Student: What surface of the target does the binder cover?

Tutor: The target is an N-methyltransferase from Helotiales, possibly a single domain of it. The binder, a nanobody, covers a patch of strands and the neighboring loops and helices. All structures and binding changes here come from calculation rather than measurement.

Student: Numbering runs sequentially along each chain, without an antibody scheme.

The target is: MDTEPDYLLVRGMHSSIRLNLQHYLWKDGLGYLIHPSIPLPRPDSRIADLGTGTGIWLLDLASQLPATTQLYGFDIFPSQYPHAAHLPPNITLSVLDNLQPEPPKDLQGTFDIVHLRLWLGVVPNGDPIALLTHALKLLRRK

The starting binder is: EVQLVESGGGLVQAGGSLRLSCVASGISRFFPKNAWYRQPPGNERDWVATIDDVYINYADSVKGRFTVSRDNAKNTLYLQMNSLEPEDTATYYCWDNFRRIWGQGTLVTVSS

Modelled complex:
Amino acid sequence: MDTEPDYLLVRGMHSSIRLNLQHYLWKDGLGYLIHPSIPLPRPDSRIADLGTGTGIWLLDLASQLPATTQLYGFDIFPSQYPHAAHLPPNITLSVLDNLQPEPPKDLQGTFDIVHLRLWLGVVPNGDPIALLTHALKLLRRK
Amino acid sequence: EVQLVESGGGLVQAGGSLRLSCVASGISRFFPKNAWYRQPPGNERDWVATIDDVYINYADSVKGRFTVSRDNAKNTLYLQMNSLEPEDTATYYCWDNFRRIWGQGTLVTVSS
């Protein structure tokens, strides 16, 4: 399965509105941001959102978690990131290609929770292996 | 062992300029977020500036006078301080947000 969502991510305000609306529709349908079976191990837990888009999942999550929680968003296109004035101090947005199976060494094994959503149309040939490998390498070893 | 070492502090007259450097060892690069803080004599540590891949932010008291930058080829974080005022007198600290480590500090004294 081949798709062109990468080129659609740089369409400006309409794309940002659509992504934000999709977030709230998904949240309304699911009833949670983080699945209830996944507890935060600590008040300062480190959470990664891969393919964060506008960062809306993290922004919504930040309103529900302790301010000590360390929230990180990654995307290859920062064009849809919010203005700095709208970003809580415990959220960091960065540029990273999550389709590279080897994340930067300094990030490996440092996250308690890794979230990924809406990747179906983005992974090459419908093959999620590189994305999942990247995500697993970010997770803290137990 | 990861260490941050600040340098470039000193005595300068009001209106002058200084450039602070923070050299990191034991890391491959500054990533994702770094900051400068300062501690005036007898006071708490105050935020000065933050830099990451996307954003650069400054405290209102230093906007337009200070510029933060980083050079990952040299593992160095910079703070260019222009139009210095006596109120800028402080020990300046480098902060690596992801690793949650401080540098040792470099003293800046601005005389009138």

What happens with S28P, K33D and N97L?

Tutor: Predicted binding is much weaker. In the starting binder, S28 hydrogen-bonds to target D106, K33 bonds to target T92 and the I91 backbone, and N97 grazes target Y72 and T92. The edited binder cannot be placed reliably. Proline and aspartate remove hydrogen-bond donors, which may matter, but no single edit can be blamed.

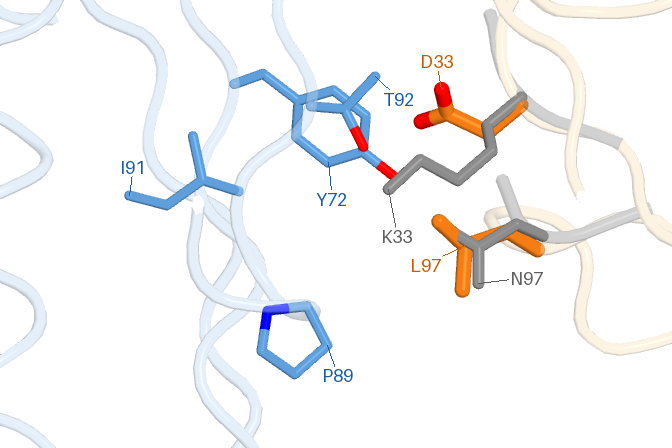
K33D and N97L are overlaid on the earlier pose, with old side chains gray, new ones orange, and target Y72, I91 and T92 blue. In every panel, a dashed line is a polar contact in that particular model; a bond that most other predictions lack is treated as absent in the text.

Student: What about K33F and F98H on the starting design?

Tutor: The calculation strongly disfavors them. Binder F98 originally rests against target R46, Y72, L107 and T110. Histidine is smaller and more polar, while phenylalanine at binder position 33 cannot make lysine's side-chain hydrogen bonds. Either could hurt, though the new arrangement is uncertain.

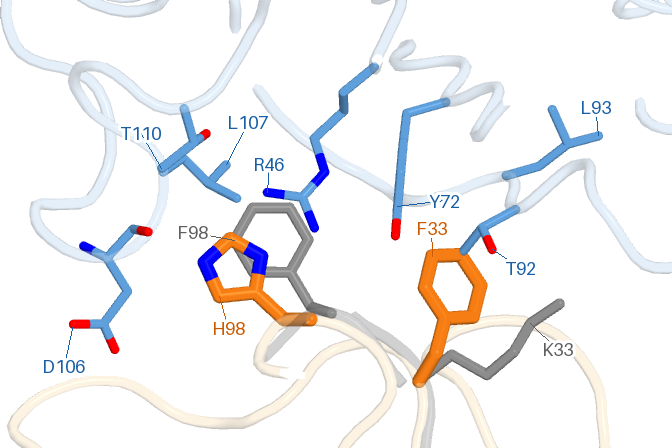
F98H and K33F are laid onto the earlier pose near target R46, Y72, T92 and L107.

Student: And D52N with R99I?

Tutor: That is a predicted gain, and it becomes the running best. Binder D52 only brushes target T92 and L93, whereas N52 hydrogen-bonds to the L93 backbone, plausibly because an amide can donate a bond. R99I gives up a salt bridge to target D106. Elsewhere, binder V54 meets target S94 and binder N97 bonds to target Y72. The edits' contributions cannot be separated.

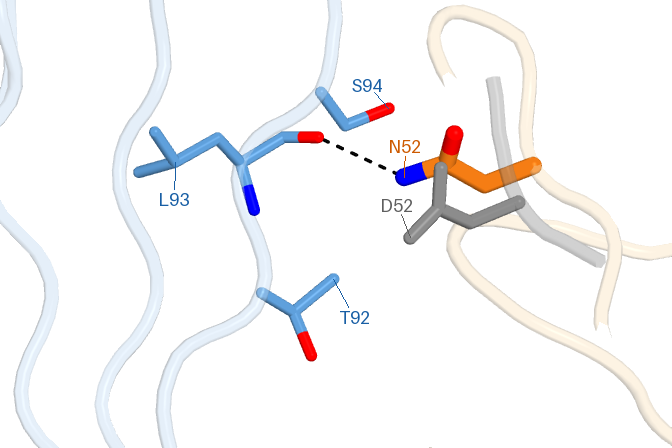
D52N appears beside target T92, L93 and S94.

Student: With those kept, what does R29K do?

Tutor: This design is predicted to bind more tightly, so K29 joins the running best. Binder R29 skims target P104 and D106, while lysine keeps the positive charge and skims only D106. These contacts do not explain the gain.

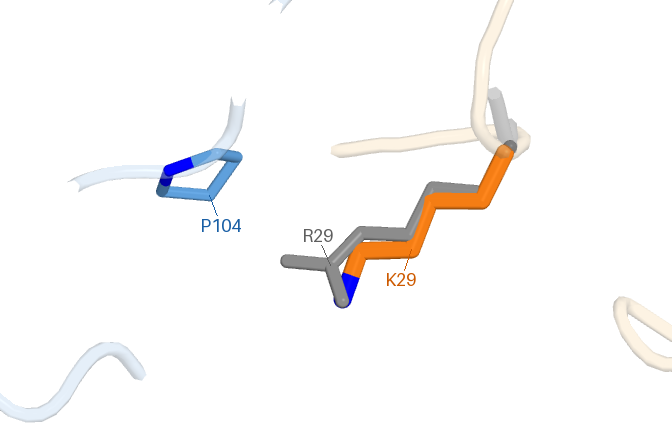
R29K is shown near target P104.

Student: How do K29H, P32L and N57D fare?

Tutor: They bring a large predicted loss. Binder P32 lies against target Y72 and T92; L32 keeps Y72 and reaches target L107. Meanwhile, binder F31 loses target F74, S94 and L107. Binder H29 stays marginal, and N57D removes a faint contact with target A84. This design alone cannot show which change matters.

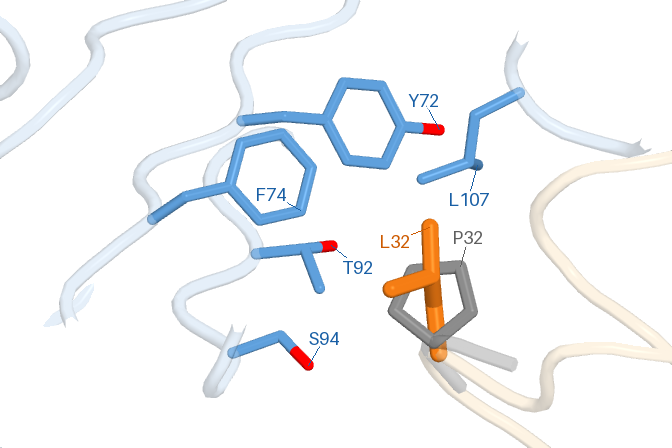
P32L is drawn with target Y72, F74, T92 and L107.

Student: What about just K29H and P32L?

Tutor: Predicted binding is about unchanged, and the running best stays. The backbone of binder H29 bonds to target D106, and binder L32 contacts target Y72, F74 and L107, perhaps offsetting the same losses at binder F31. The previous design differs only by N57D, which implicates that edit in its large loss. Negative charge may be unwelcome there, but so faint a contact explains little.

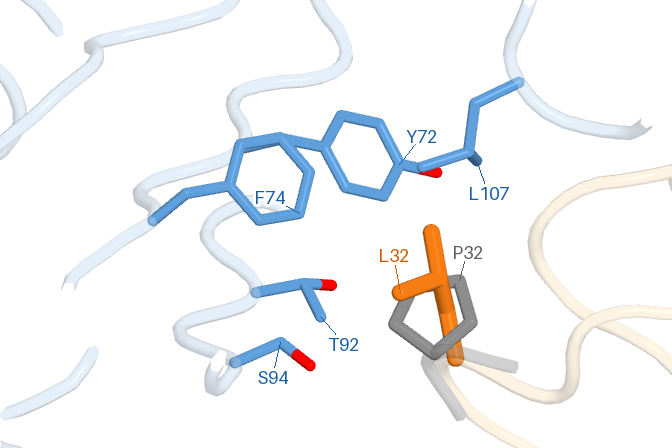
P32L sits among target Y72, F74, S94 and L107.

Student: Suppose the edits are P32L, N52D and N57D.

Tutor: That design is expected to be a much weaker binder. N52D removes the hydrogen bond to the backbone of target L93, binder D57 has no lasting contact, and binder L32 again reaches target L107 as binder F31 loses its partners. New contacts, from binder F30 to target P104 and binder Y55 to target P82 and H83, apparently fail to compensate.

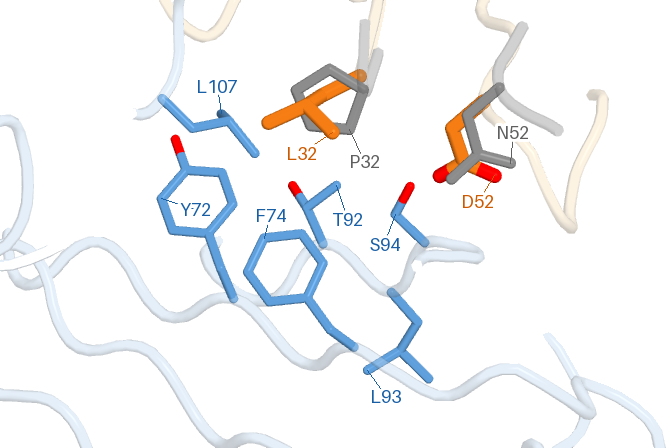
P32L and N52D appear with target Y72, T92, L93 and L107.

Student: What comes of P32V with K33S?

Tutor: Predicted binding is far weaker, with no dependable placement. In the running best, binder P32 and K33 both lean on target T92, and K33 also hydrogen-bonds to it. Serine may be too short to substitute, while valine could reshape a loop that proline constrains.

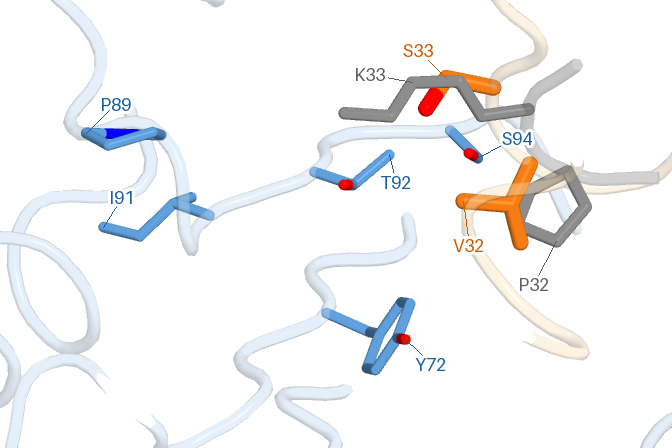
P32V and K33S are shown near target Y72, I91 and T92.

Student: And N52S, Y55A and F98L?

Tutor: These are heavily disfavored by the calculation, and the pose is unresolved. Each shrinks a contacting side chain. Binder N52 bonds to target L93, binder Y55 covers target A84 and L87 while bonding to the P82 backbone, and binder F98 nestles among target R46, Y72, L107, T110 and F111. Smaller replacements probably leave gaps.

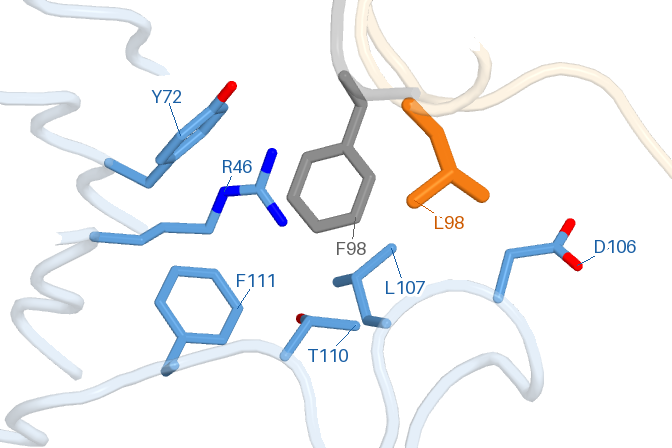
F98L is superimposed on the earlier pose beside target R46, Y72, L107 and F111.

Student: How does P32R with N52F compare?

Tutor: It gives a large predicted loss. Arginine brings charge to where binder P32 meets the ring of target Y72, and phenylalanine replaces the amide bonded to target L93 with nonpolar bulk. Both are plausible mismatches, but no trustworthy pose distinguishes them.

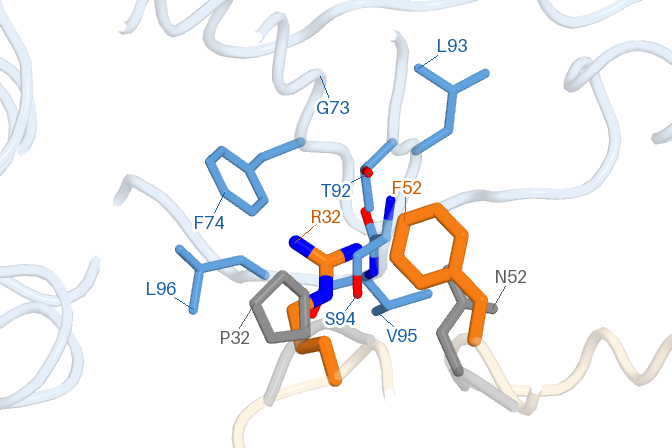
P32R and N52F are laid over the earlier pose near target F74, T92, L93 and S94.

Student: What do P32L, D53F and F98L do?

Tutor: The design is predicted to bind far more weakly and has no clear placement. Binder D53 hydrogen-bonds to target S94 and the V95 backbone, which a phenyl ring cannot do, and F98L removes a well-surrounded ring. Since P32L is tolerated alongside K29H, the other edits are likelier causes.

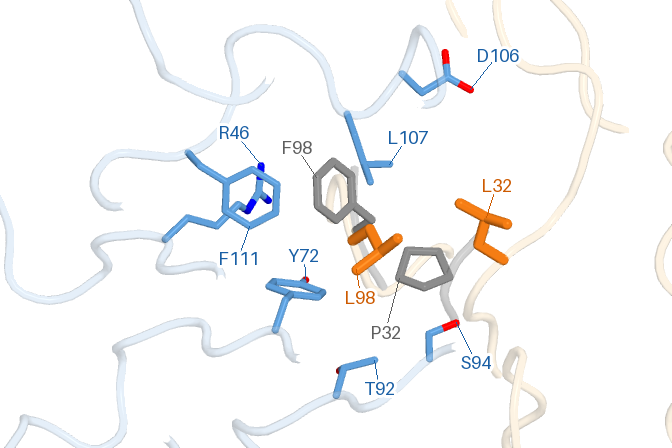
F98L and P32L are overlaid on the earlier pose with target R46, Y72, L107 and F111.

Student: What about P32V, D53Y and R100D?

Tutor: Predicted binding is much weaker here too. D53Y puts a bulky ring where aspartate bonds to target S94 and V95, P32V alters the residue against target Y72, and R100D reverses a charge at the fringe, near target R46 and Q70. With the geometry uncertain, the cause remains open.

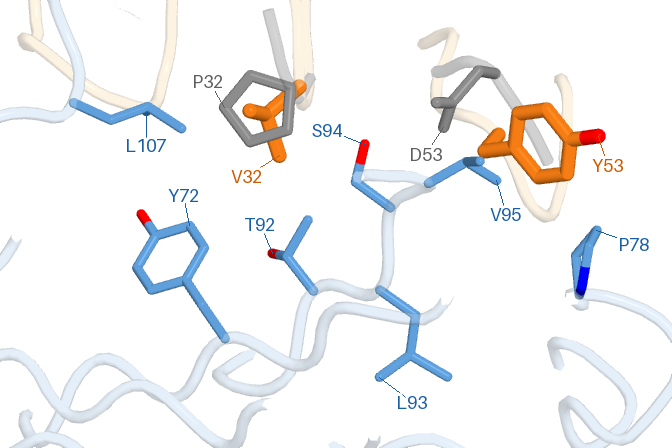
D53Y and P32V appear near target Y72, P78, S94 and V95.

Student: And F31Y, D53S and Y55K?

Tutor: The calculation strongly disfavors this combination and settles on no reliable pose. F31Y adds a hydroxyl near nonpolar target F74 and L107, D53S shortens the partner of target S94, and Y55K removes the ring over target A84 and L87. Any of them might contribute.

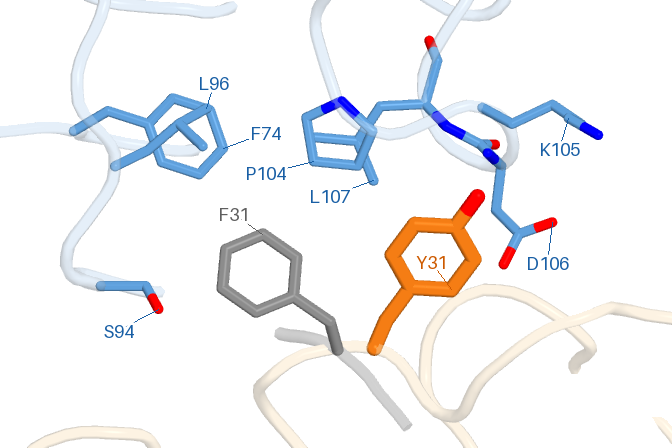
F31Y is placed on the earlier pose beside target F74, S94, P104 and L107.

Student: What does F31N do alone?

Tutor: It is expected to make a weaker binder. Binder F31 contacts target F74, S94 and L107, whereas asparagine holds no steady contact, and binder P32 also loses target T92. Binder F30 picks up target P104 and L107, apparently without making up the difference. This suggests the patch prefers nonpolar cover.

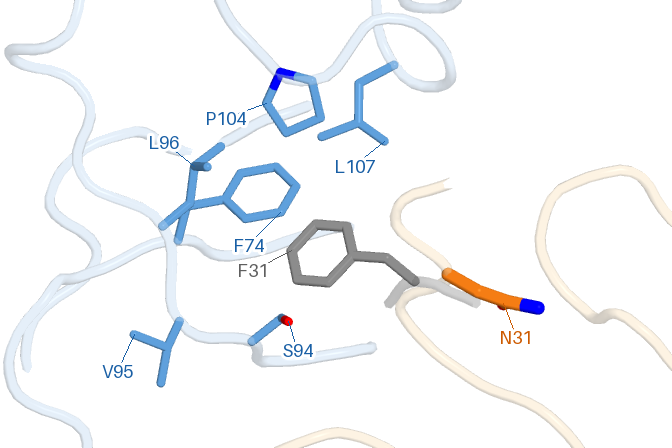
F31N is drawn with target F74, S94, P104 and L107.

Student: How do K29H, P32L and N34M fare?

Tutor: Predicted binding is stronger, making this the running best. Binder H29 now rests on target D106 and bonds to it through both backbone and side chain. Binder L32 covers target Y72 and takes over F74 and L107 from binder F31. Binder S28 gains bonds to the backbone of target K105 and D106, while binder K33 trades its bond to target T92 for one to the P89 backbone.

Because K29H with P32L is roughly neutral, N34M makes the difference in this setting. Neither asparagine nor methionine there keeps contact with the target, so the effect is presumably indirect, perhaps through the shape of CDR1, the first binding loop.

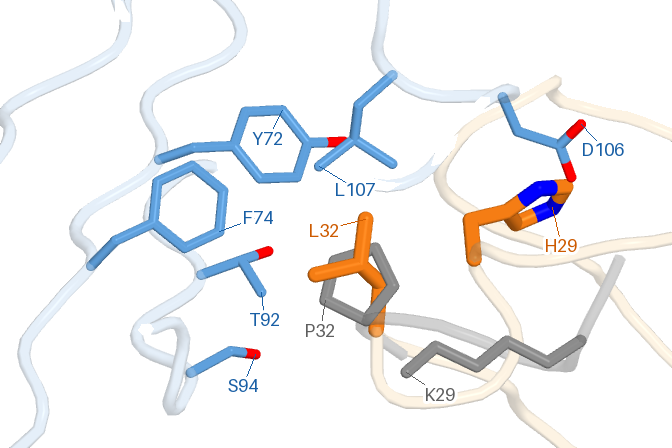
P32L and K29H are shown with target Y72, F74, D106 and L107.

Student: Which design is best overall?

Tutor: That last one, carrying K29H (originally R29), P32L, N34M, D52N and R99I. It is predicted to bind much more tightly than the start, with a confidently modelled interface.

Its sequence is: EVQLVESGGGLVQAGGSLRLSCVASGISHFFLKMAWYRQPPGNERDWVATINDVYINYADSVKGRFTVSRDNAKNTLYLQMNSLEPEDTATYYCWDNFIRIWGQGTLVTVSS

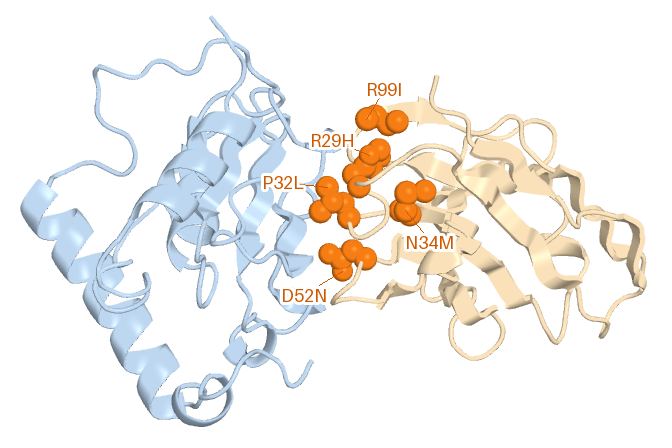
The whole final complex shows the target pale blue, the binder pale orange, and side chains that differ from the start as orange spheres.

Student: So what does this target want from a binder?

Tutor: The predictions favor nonpolar cover over target Y72, F74 and L107, supplied by binder L32 and aromatic F98, with F31 alongside. At target L93 through V95, they favor compact hydrogen-bonding side chains, the binder's N52 and D53. Binder V54 and Y55 give nonpolar and aromatic cover between target P78 and L87. Polar binder S28 and H29 engage target D106, and the long donor at binder K33 reaches the target backbone. The binder's H29 and L32 bring a predicted gain only when M34 accompanies them.

The predictions argue against F31N and N57D. More tentatively, because those edits come in groups, they discourage replacing binder K33, N52 or D53, or giving up the large rings at Y55 and F98.